The starting design is an antibody Fv directed against NAD kinase (nadK) from Syntrophomonas wolfei subsp. wolfei.

Target sequence: MKIILVNNRFKENTEKKAQEIAGQLSALNVEVIIDNGLDEPYAGTVDFIMVLGGDGTMLRAARRYGQRAIPVLGVNMGTVGFLSNIEINELAEYLPLILREEYSLEARMMLEVAVFQQQSLLTRVFCLNELLLRSNSPRMLSFALEISGQKLEPYRGDGLIVSTTTGSTAYSLSAGGPIADPQLDAFIVTPVASHIINKRPLVVSPEREISLHLLEEREAIIGIDGQIKMDFGAENRVLIKRAPHPLLMVNLKAKPFFTSIDRSLQRQ

Starting design: VH: QVQLVQSGAEVKKPGSSVKVSCKASGGTFSSYAISWVRQAPGQGLEWMGVIIPILGTADYNQRFKGRVTITADESTSTAYMELSSLRSEDTAVYYCARGHTWKTSHGYFDYWGQGTLVTVSS VL: DIVMTQTPLSLSVTPGQPASISCRSSQSLLHSIGFNYLHWYLQKPGQSPQLLIYLGSNRASGVPDRFSGSGSGTDFTLKISRVEAEDVGVYYCMQALQTPLTFGQGTKLEIK

Co-folded model of the target and the binder:
Amino acid sequence: MKIILVNNRFKENTEKKAQEIAGQLSALNVEVIIDNGLDEPYAGTVDFIMVLGGDGTMLRAARRYGQRAIPVLGVNMGTVGFLSNIEINELAEYLPLILREEYSLEARMMLEVAVFQQQSLLTRVFCLNELLLRSNSPRMLSFALEISGQKLEPYRGDGLIVSTTTGSTAYSLSAGGPIADPQLDAFIVTPVASHIINKRPLVVSPEREISLHLLEEREAIIGIDGQIKMDFGAENRVLIKRAPHPLLMVNLKAKPFFTSIDRSLQRQ
Amino acid sequence: QVQLVQSGAEVKKPGSSVKVSCKASGGTFSSYAISWVRQAPGQGLEWMGVIIPILGTADYNQRFKGRVTITADESTSTAYMELSSLRSEDTAVYYCARGHTWKTSHGYFDYWGQGTLVTVSS
Amino acid sequence: DIVMTQTPLSLSVTPGQPASISCRSSQSLLHSIGFNYLHWYLQKPGQSPQLLIYLGSNRASGVPDRFSGSGSGTDFTLKISRVEAEDVGVYYCMQALQTPLTFGQGTKLEIK
Repeated sequence: MKIILVNNRFKENTEKKAQEIAGQLSALNVEVIIDNGLDEPYAGTVDFIMVLGGDGTMLRAARRYGQRAIPVLGVNMGTVGFLSNIEINELAEYLPLILREEYSLEARMMLEVAVFQQQSLLTRVFCLNELLLRSNSPRMLSFALEISGQKLEPYRGDGLIVSTTTGSTAYSLSAGGPIADPQLDAFIVTPVASHIINKRPLVVSPEREISLHLLEEREAIIGIDGQIKMDFGAENRVLIKRAPHPLLMVNLKAKPFFTSIDRSLQRQ
Repeated sequence: QVQLVQSGAEVKKPGSSVKVSCKASGGTFSSYAISWVRQAPGQGLEWMGVIIPILGTADYNQRFKGRVTITADESTSTAYMELSSLRSEDTAVYYCARGHTWKTSHGYFDYWGQGTLVTVSS
Repeated sequence: DIVMTQTPLSLSVTPGQPASISCRSSQSLLHSIGFNYLHWYLQKPGQSPQLLIYLGSNRASGVPDRFSGSGSGTDFTLKISRVEAEDVGVYYCMQALQTPLTFGQGTKLEIK
């Protein structure tokens, strides 16, 4: 059995804890690969991914490994979030179940984001929460949104968020989008500081394709999960689709989404 | 409590196909492997293949090469097994069984359907 | 394919006496993490199979403690310490180390 441990190298307690857990697993003949974010993602076959940290560490694991159909377990290291399943002090209790593969899986939709310059593909990335298009200057953006080839009236404002249902509690929520059940597959399209009165958040079928491009020359940024930033200009276009594979989240301990909403949001 | 309920008995002619359903209730459907196992009259158990609904992936016993198709419908919590180009030796009771895990291997079958008799005769 | 061989293929047992069923695999079922992917099922007359023992030695829920599984690697044994009338049926071992999953031929247990 081979397991990836994902941690954040810049948090000292997670690095020490990752080494301790790796030692315990190795004593049980489990091969362990540590991913602290500095190296390229491990490319070999693995059976399981354990994420040590908060939602941000889970987002990085999802971008690196989410398309590979590998179970991913979130282990909370102190800050309550939406993406952890068990606490670090419970790991010893649940480890026998992990090794016996006695757990269920929950699918979480991901976005596939393709950025073009003119007609050339510049990059393709996957994300769990959202794509953000925003202004990188004091001036508003003027931009076009197309949904499966259907052109909406132009947008004017600070930007736009295209979110998964999992991302509905992140930037989309702060911009006025709804909280969505993460078991649903959908896009949530939320304007950021729109100057156009009729621009409401949209809930869109996951089978649609979403396209964005600027209508005027402006300095803009594409943000991915709040962690990756790319310059975006009038020569660029972004295409957003449902990713081919969902993130497979491990469920060892029941965490009812609706009863936990207030607690998780209060910590933000 | 998990229950697996299969479609009723069928009589088929050689060269035709049969599609057997297996409806799960009383638990999470999508994250558990569903296997199909057959038993010819007076004979033992033979594993035919498996589907993992959450992944949409299936794996088959090579003995059935291209004759068996296993699918799942998550909205109805139902797995299906279709066997084509039926022969008289395909006369058997067909069972669906739920594994304790999401994987195609390592699983033990903790819940079984009641079985579906398929009779192939001219 | 992993071949599973059961012996005996038939047993006739006086009520209250012990029974033992052997299962041998053509290759080791022991995983490097210490689990044997070998399971036992009982098919009572006219019924679907039911799980008895999983991972070589663990009793399934509701299975009486007179049933026990033992062995490792290639050789496994199911024991019934005291056979009762309700134990009549066909016993199967199954390997789950790799696909295709394969069963032994079955062992028919009858009351004498």

Binder residues are labelled HC (heavy chain) or LC (light chain) and numbered sequentially along each chain. All structures and binding effects are computed, and would need to be confirmed by experiment.

CDR-H3 occupies the middle of the interface. HC Trp102 lies against target Pro71, Tyr103 and Leu105, while HC His100, Thr101, Lys103 and His106 engage the charged target stretch from Arg100 to Glu102. On one side, HC Ser31, Tyr32, Ile54 and Leu55 cover target strand residues Ser104 to Ala107 and Leu248. On the other, the light chain meets target Met1, Asn29, Leu99 and Arg100.

## Mutant 1

HC S31N/S35H ranks about level with the starting design, which is retained. HC Asn31 keeps the serine's contacts with target Ser104 and Leu105 and adds a hydrogen bond to the Leu105 backbone. HC position 35 has no steady target contact with either side chain. The extra bond brings no evident gain in this pairing.

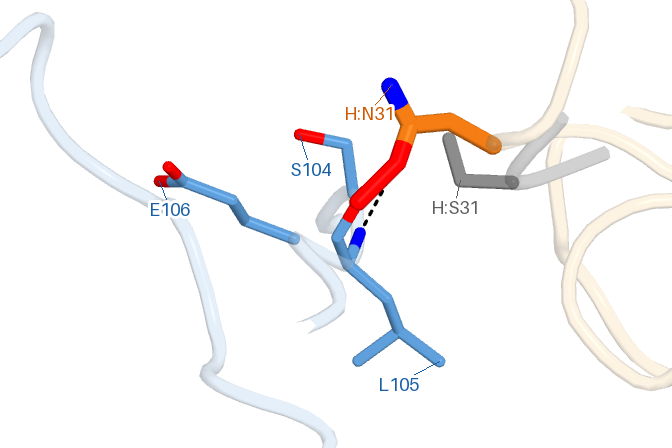
HC S31N beside target Ser104, Leu105 and Glu106, with the old side chain gray, the new one orange and target residues blue. The close-ups each come from a single predicted structure, whose polar contacts are dashed; the text goes by what most predictions agree on, which may be fewer bonds.

## Mutant 2

HC S35H/LC H39Y ranks far worse than the starting design. Neither position has a steady target contact beforehand, and the mutant cannot be placed reliably on the target. Two larger side chains may disturb the support beneath the binding loops, although no contacts are available to confirm this.

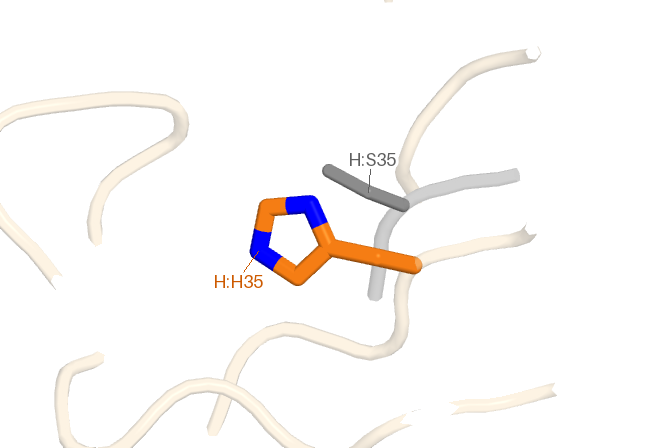
HC S35H, with no target residue near enough to draw.

## Mutant 3

With HC S35H/W102Y, predicted affinity is higher, and this becomes the best design so far. HC Tyr102 covers target Pro71, Tyr103 and Leu105 as tryptophan does, but without the hydrogen bond to Tyr103. Neighbouring HC Lys103 gains a salt bridge to target Asp47, perhaps because the smaller ring lets the loop adjust. HC His35 stays off the interface, and the two mutations' contributions cannot be separated.

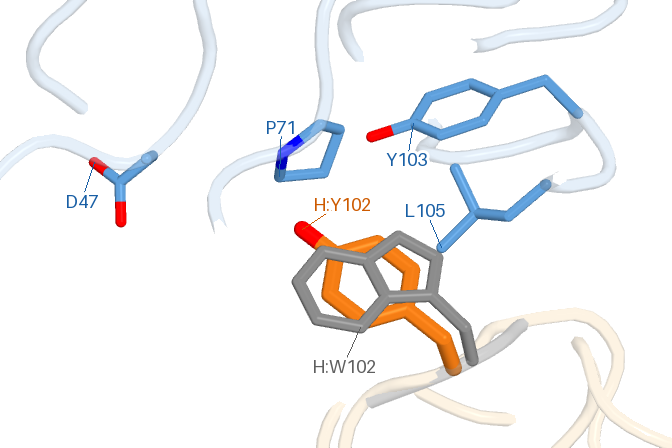
HC W102Y among target Asp47, Pro71, Tyr103 and Leu105.

## Mutant 4

HC G56D/Y102W leaves predicted affinity essentially unchanged from mutant 3 and is not adopted. The restored tryptophan meets the same target residues as tyrosine, and HC position 56 has no lasting partner before or after. The salt bridge from HC Lys103 to target Asp47 disappears, suggesting that it is dispensable here.

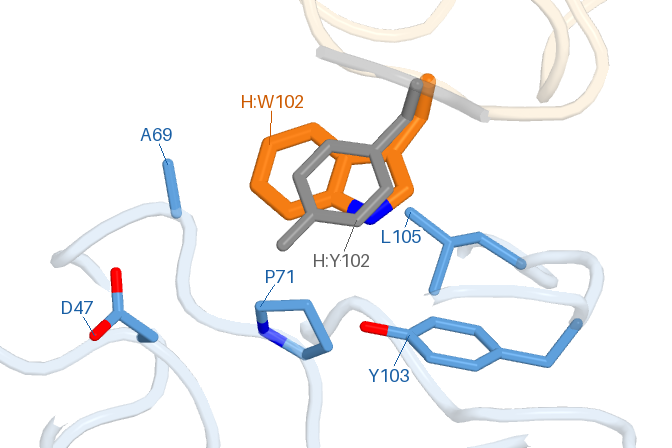
HC Y102W with target Asp47, Ala69, Pro71, Tyr103 and Leu105.

## Mutant 5

For HC Y102W/H106Q, predicted affinity is far lower than for mutant 3. No dependable bound structure emerges, so the new contacts are unknown. Because Y102W is tolerated in mutant 4, suspicion falls on the loss of HC His106, which hydrogen-bonds to target Glu101. Glutamine can also donate a hydrogen bond, but may not reproduce the geometry of the rigid ring.

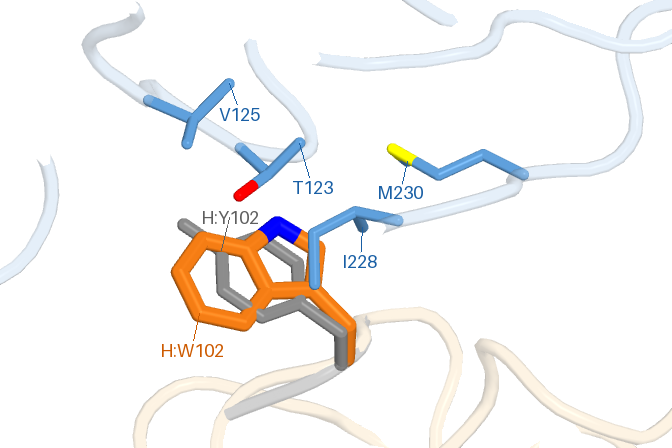
HC Y102W near target Thr123, Val125, Ile228 and Met230, with the old binder superimposed on the new pose.

## Mutant 6

The single mutation LC H31R ranks better than mutant 3 and joins HC S35H/W102Y in the best design so far. Both histidine and arginine only graze target Met1, so the contacts do not explain the gain. A longer, positively charged side chain could suit the acidic residues of this site.

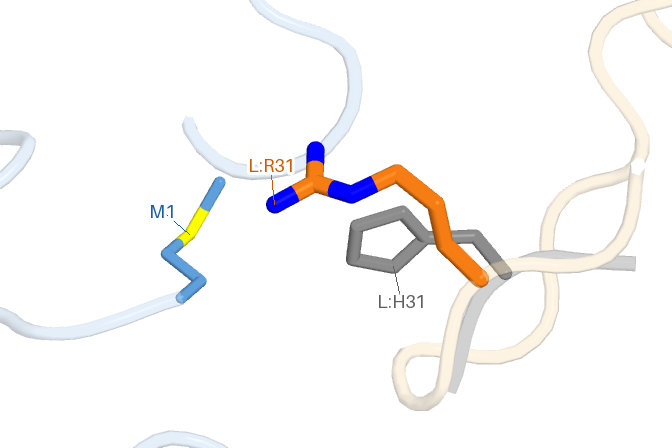
LC H31R next to target Met1.

## Mutant 7

HC G27D/Y102W/LC R31H ranks slightly worse than mutant 6. HC Asp27, like the glycine, finds no steady partner. HC Trp102 keeps target Pro71 and Leu105 but loses Tyr103, and HC Ser31 loses the hydrogen bond that it makes to the target Leu105 backbone in mutant 6. LC His31 sits more firmly against target Met1, yet removing the favourable arginine may contribute to the small decline.

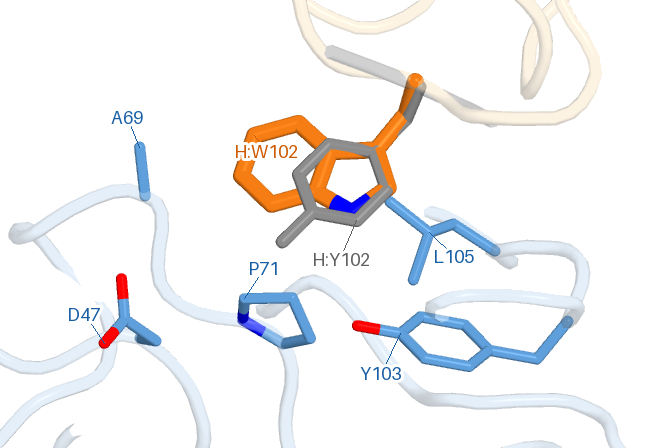
HC Y102W facing target Asp47, Ala69, Pro71, Tyr103 and Leu105.

## Mutant 8

HC S31H/Y102W/LC R31H gives far lower predicted affinity than mutant 6. HC His31 retains the serine's contacts and adds a hydrogen bond to target Ser104, while HC Tyr32 loses contact with that residue. HC Trp102 preserves the tyrosine's packing, and LC His31 rests more fully on target Met1. The same two reversions accompany only a slight decline in mutant 7, so a bulky ring at HC position 31 may fit poorly despite its extra bond.

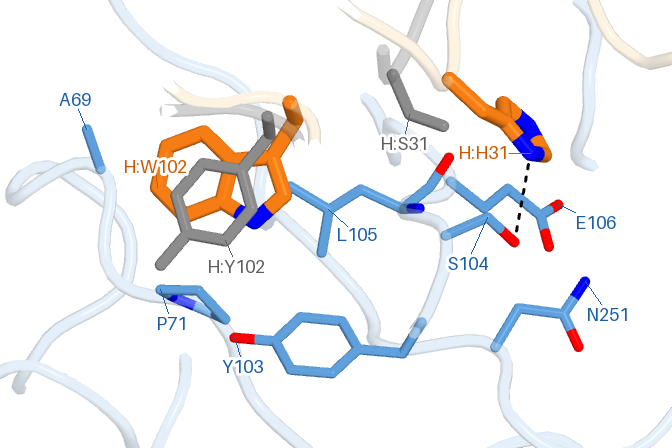
HC S31H/Y102W with target Ala69, Pro71, Tyr103, Ser104, Leu105, Glu106 and Asn251.

## Mutant 9

Compared with mutant 6, HC Y102W/Y108W/LC R31H ranks worse. HC Tyr108 hydrogen-bonds to target Glu102, whereas tryptophan only leans against it, plausibly a poor exchange for a carboxylate. HC Trp102 trades packing against target Tyr103 for a hydrogen bond, and LC position 31 still just brushes target Met1. The two reversions may share responsibility for the decline.

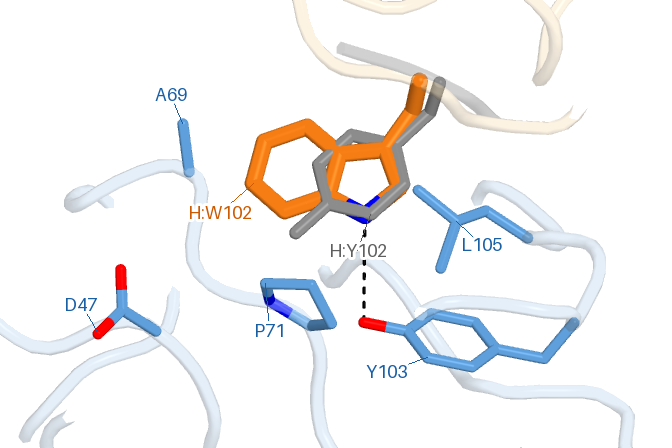
HC Y102W alongside target Asp47, Ala69, Pro71, Tyr103 and Leu105.

## Mutant 10

With HC Y102W/T104P/LC R31H, predicted affinity is lower than for mutant 6. HC Trp102 loses contact with target Tyr103, although HC Leu55 reaches target Ala69 and LC His31 settles against target Met1. Neither residue at HC position 104 holds a target contact. Proline restricts the backbone and might reshape CDR-H3, but its effect is not isolated from the reversions.

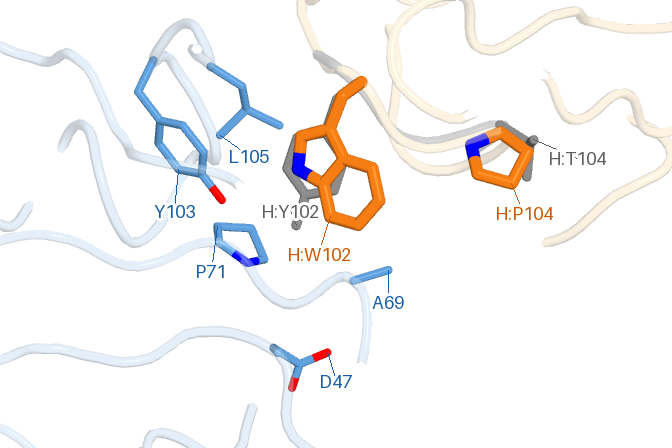
HC Y102W/T104P with target Asp47, Ala69, Pro71, Tyr103 and Leu105.

## Mutant 11

HC Y102W/LC R31H/N36T ranks far worse than mutant 6, which remains the best design so far. HC Trp102 keeps the existing packing and adds a hydrogen bond to target Tyr103, while LC His31 makes fuller contact with target Met1. These contacts do not account for the drop. LC position 36 is off the interface in both designs, so the asparagine may matter for the shape of CDR-L1.

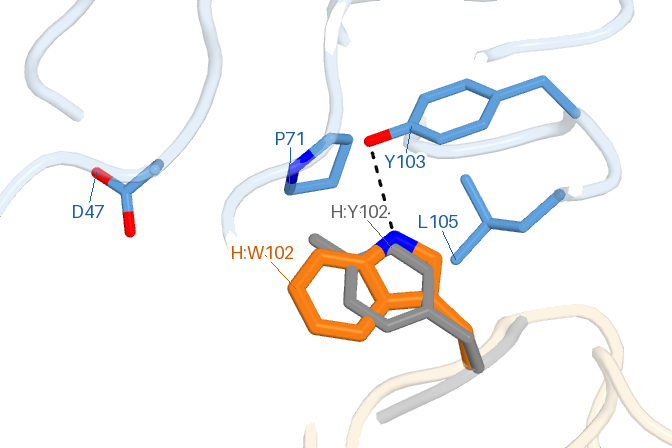
HC Y102W beside target Asp47, Pro71, Tyr103 and Leu105.

## Mutant 12

HC V50G/Y102W/LC F35L has higher predicted affinity than mutant 6, and all three mutations are carried forward. HC position 50 has no steady target contact either way, and HC Trp102 covers the same patch as tyrosine. LC Leu35 keeps the phenylalanine's contact with target Arg100 but gives up Leu99.

Packing also shifts elsewhere. HC Leu55 gains target Ala69, HC His106 closes onto target Glu101, and LC Arg31 lies against target Met1. Packing is lost between HC Ser31 and target Leu105, HC Tyr32 and target Ser104, and HC Lys103 and target Glu101. The two smaller residues may let the loops settle differently, but no single mutation can be credited.

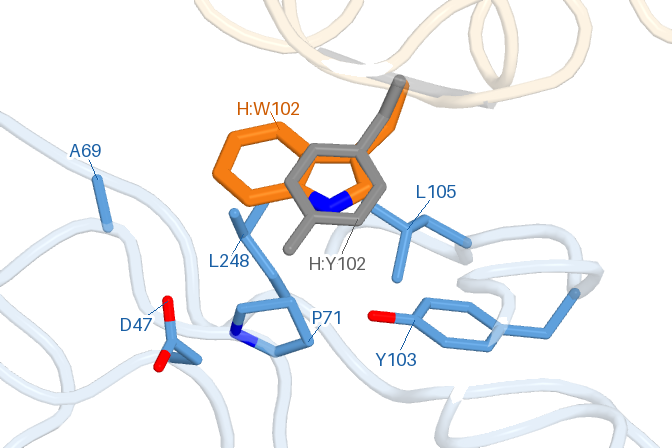
HC Y102W among target Asp47, Ala69, Pro71, Tyr103, Leu105 and Leu248.

## Mutant 13

HC S30R/LC S32D ranks about the same as mutant 12 and is not kept. HC Arg30 makes a glancing contact with target Ala107 that serine lacks. LC Asp32 keeps its own backbone bond to target Asn29, but its side chain bonds to the backbone of target Met1 instead of Asn29. HC Trp102 loses target Tyr103 and HC Tyr108 loses its bond to target Glu102, possibly offsetting any gain.

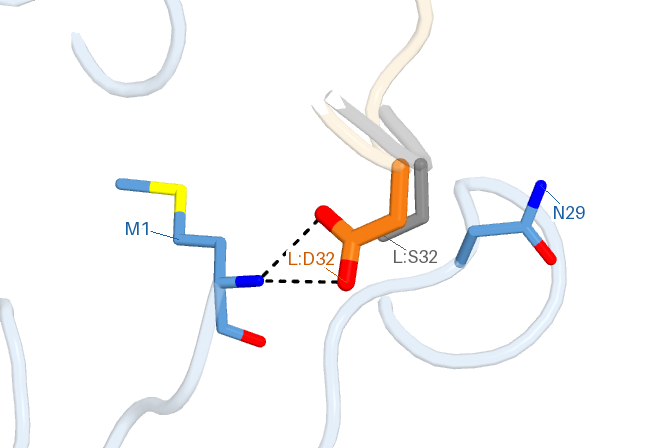
LC S32D near target Met1 and Asn29.

## Mutant 14

For HC G50V/LC R31H/L35Y, predicted affinity is far lower than for mutant 12. LC His31 still contacts target Met1 but lacks the arginine's salt bridge to target Asp47. LC Tyr35 reaches target Leu99 as well as Arg100, and HC Val50 stays off the interface. Several heavy-chain packing shifts from mutant 12 reverse, and LC Ser32 loses its bond to the target Asn29 backbone. Lost charge and restored bulk may both contribute.

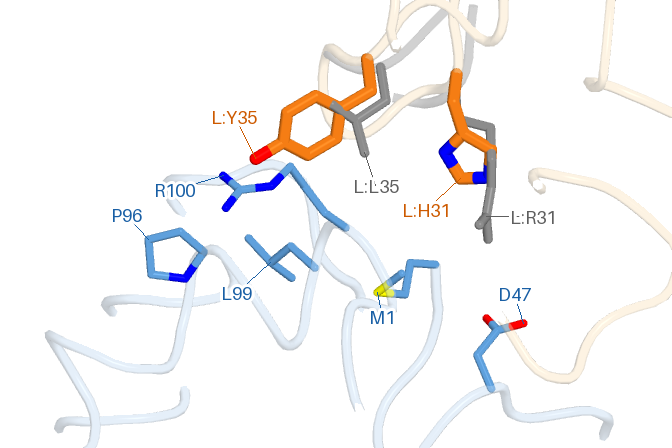
LC R31H/L35Y with target Met1, Asp47, Pro96, Leu99 and Arg100.

## Final design

Mutant 12 is the overall best and ranks far better than the starting design. Its net mutations are HC S35H/V50G/LC H31R/F35L, with HC position 102 back at tryptophan.

Final sequence: VH: QVQLVQSGAEVKKPGSSVKVSCKASGGTFSSYAIHWVRQAPGQGLEWMGGIIPILGTADYNQRFKGRVTITADESTSTAYMELSSLRSEDTAVYYCARGHTWKTSHGYFDYWGQGTLVTVSS VL: DIVMTQTPLSLSVTPGQPASISCRSSQSLLRSIGLNYLHWYLQKPGQSPQLLIYLGSNRASGVPDRFSGSGSGTDFTLKISRVEAEDVGVYYCMQALQTPLTFGQGTKLEIK

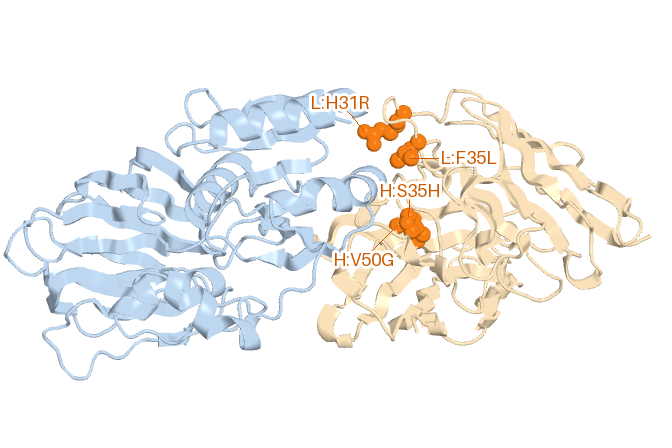
The final complex, with the target pale blue, the binder pale orange and side chains that differ from the start as orange spheres.

The predictions favour a hydrophobic centre bordered by polar contacts. An aromatic residue at HC position 102, either tryptophan or tyrosine, covers target Pro71, Tyr103 and Leu105. HC Ile54 and Leu55, which are never varied, extend this patch to target Leu248. The target's acidic residues are met by donors and positive charges: HC Lys103 and His106 at Glu101, HC Tyr108 at Glu102, and LC Arg31 at Asp47. That arginine is the only improvement isolated as a single mutation. HC Gly50 and LC Leu35 are favoured in combination, on a background carrying HC His35.

The predictions disfavour designs carrying HC His31, Pro104, Gln106 or Trp108, or LC Tyr35, Thr36 or Tyr39, although each appears only alongside other mutations. An added hydrogen bond does not reliably raise predicted affinity, and positions that may support the loops deserve as much care as those that touch the target.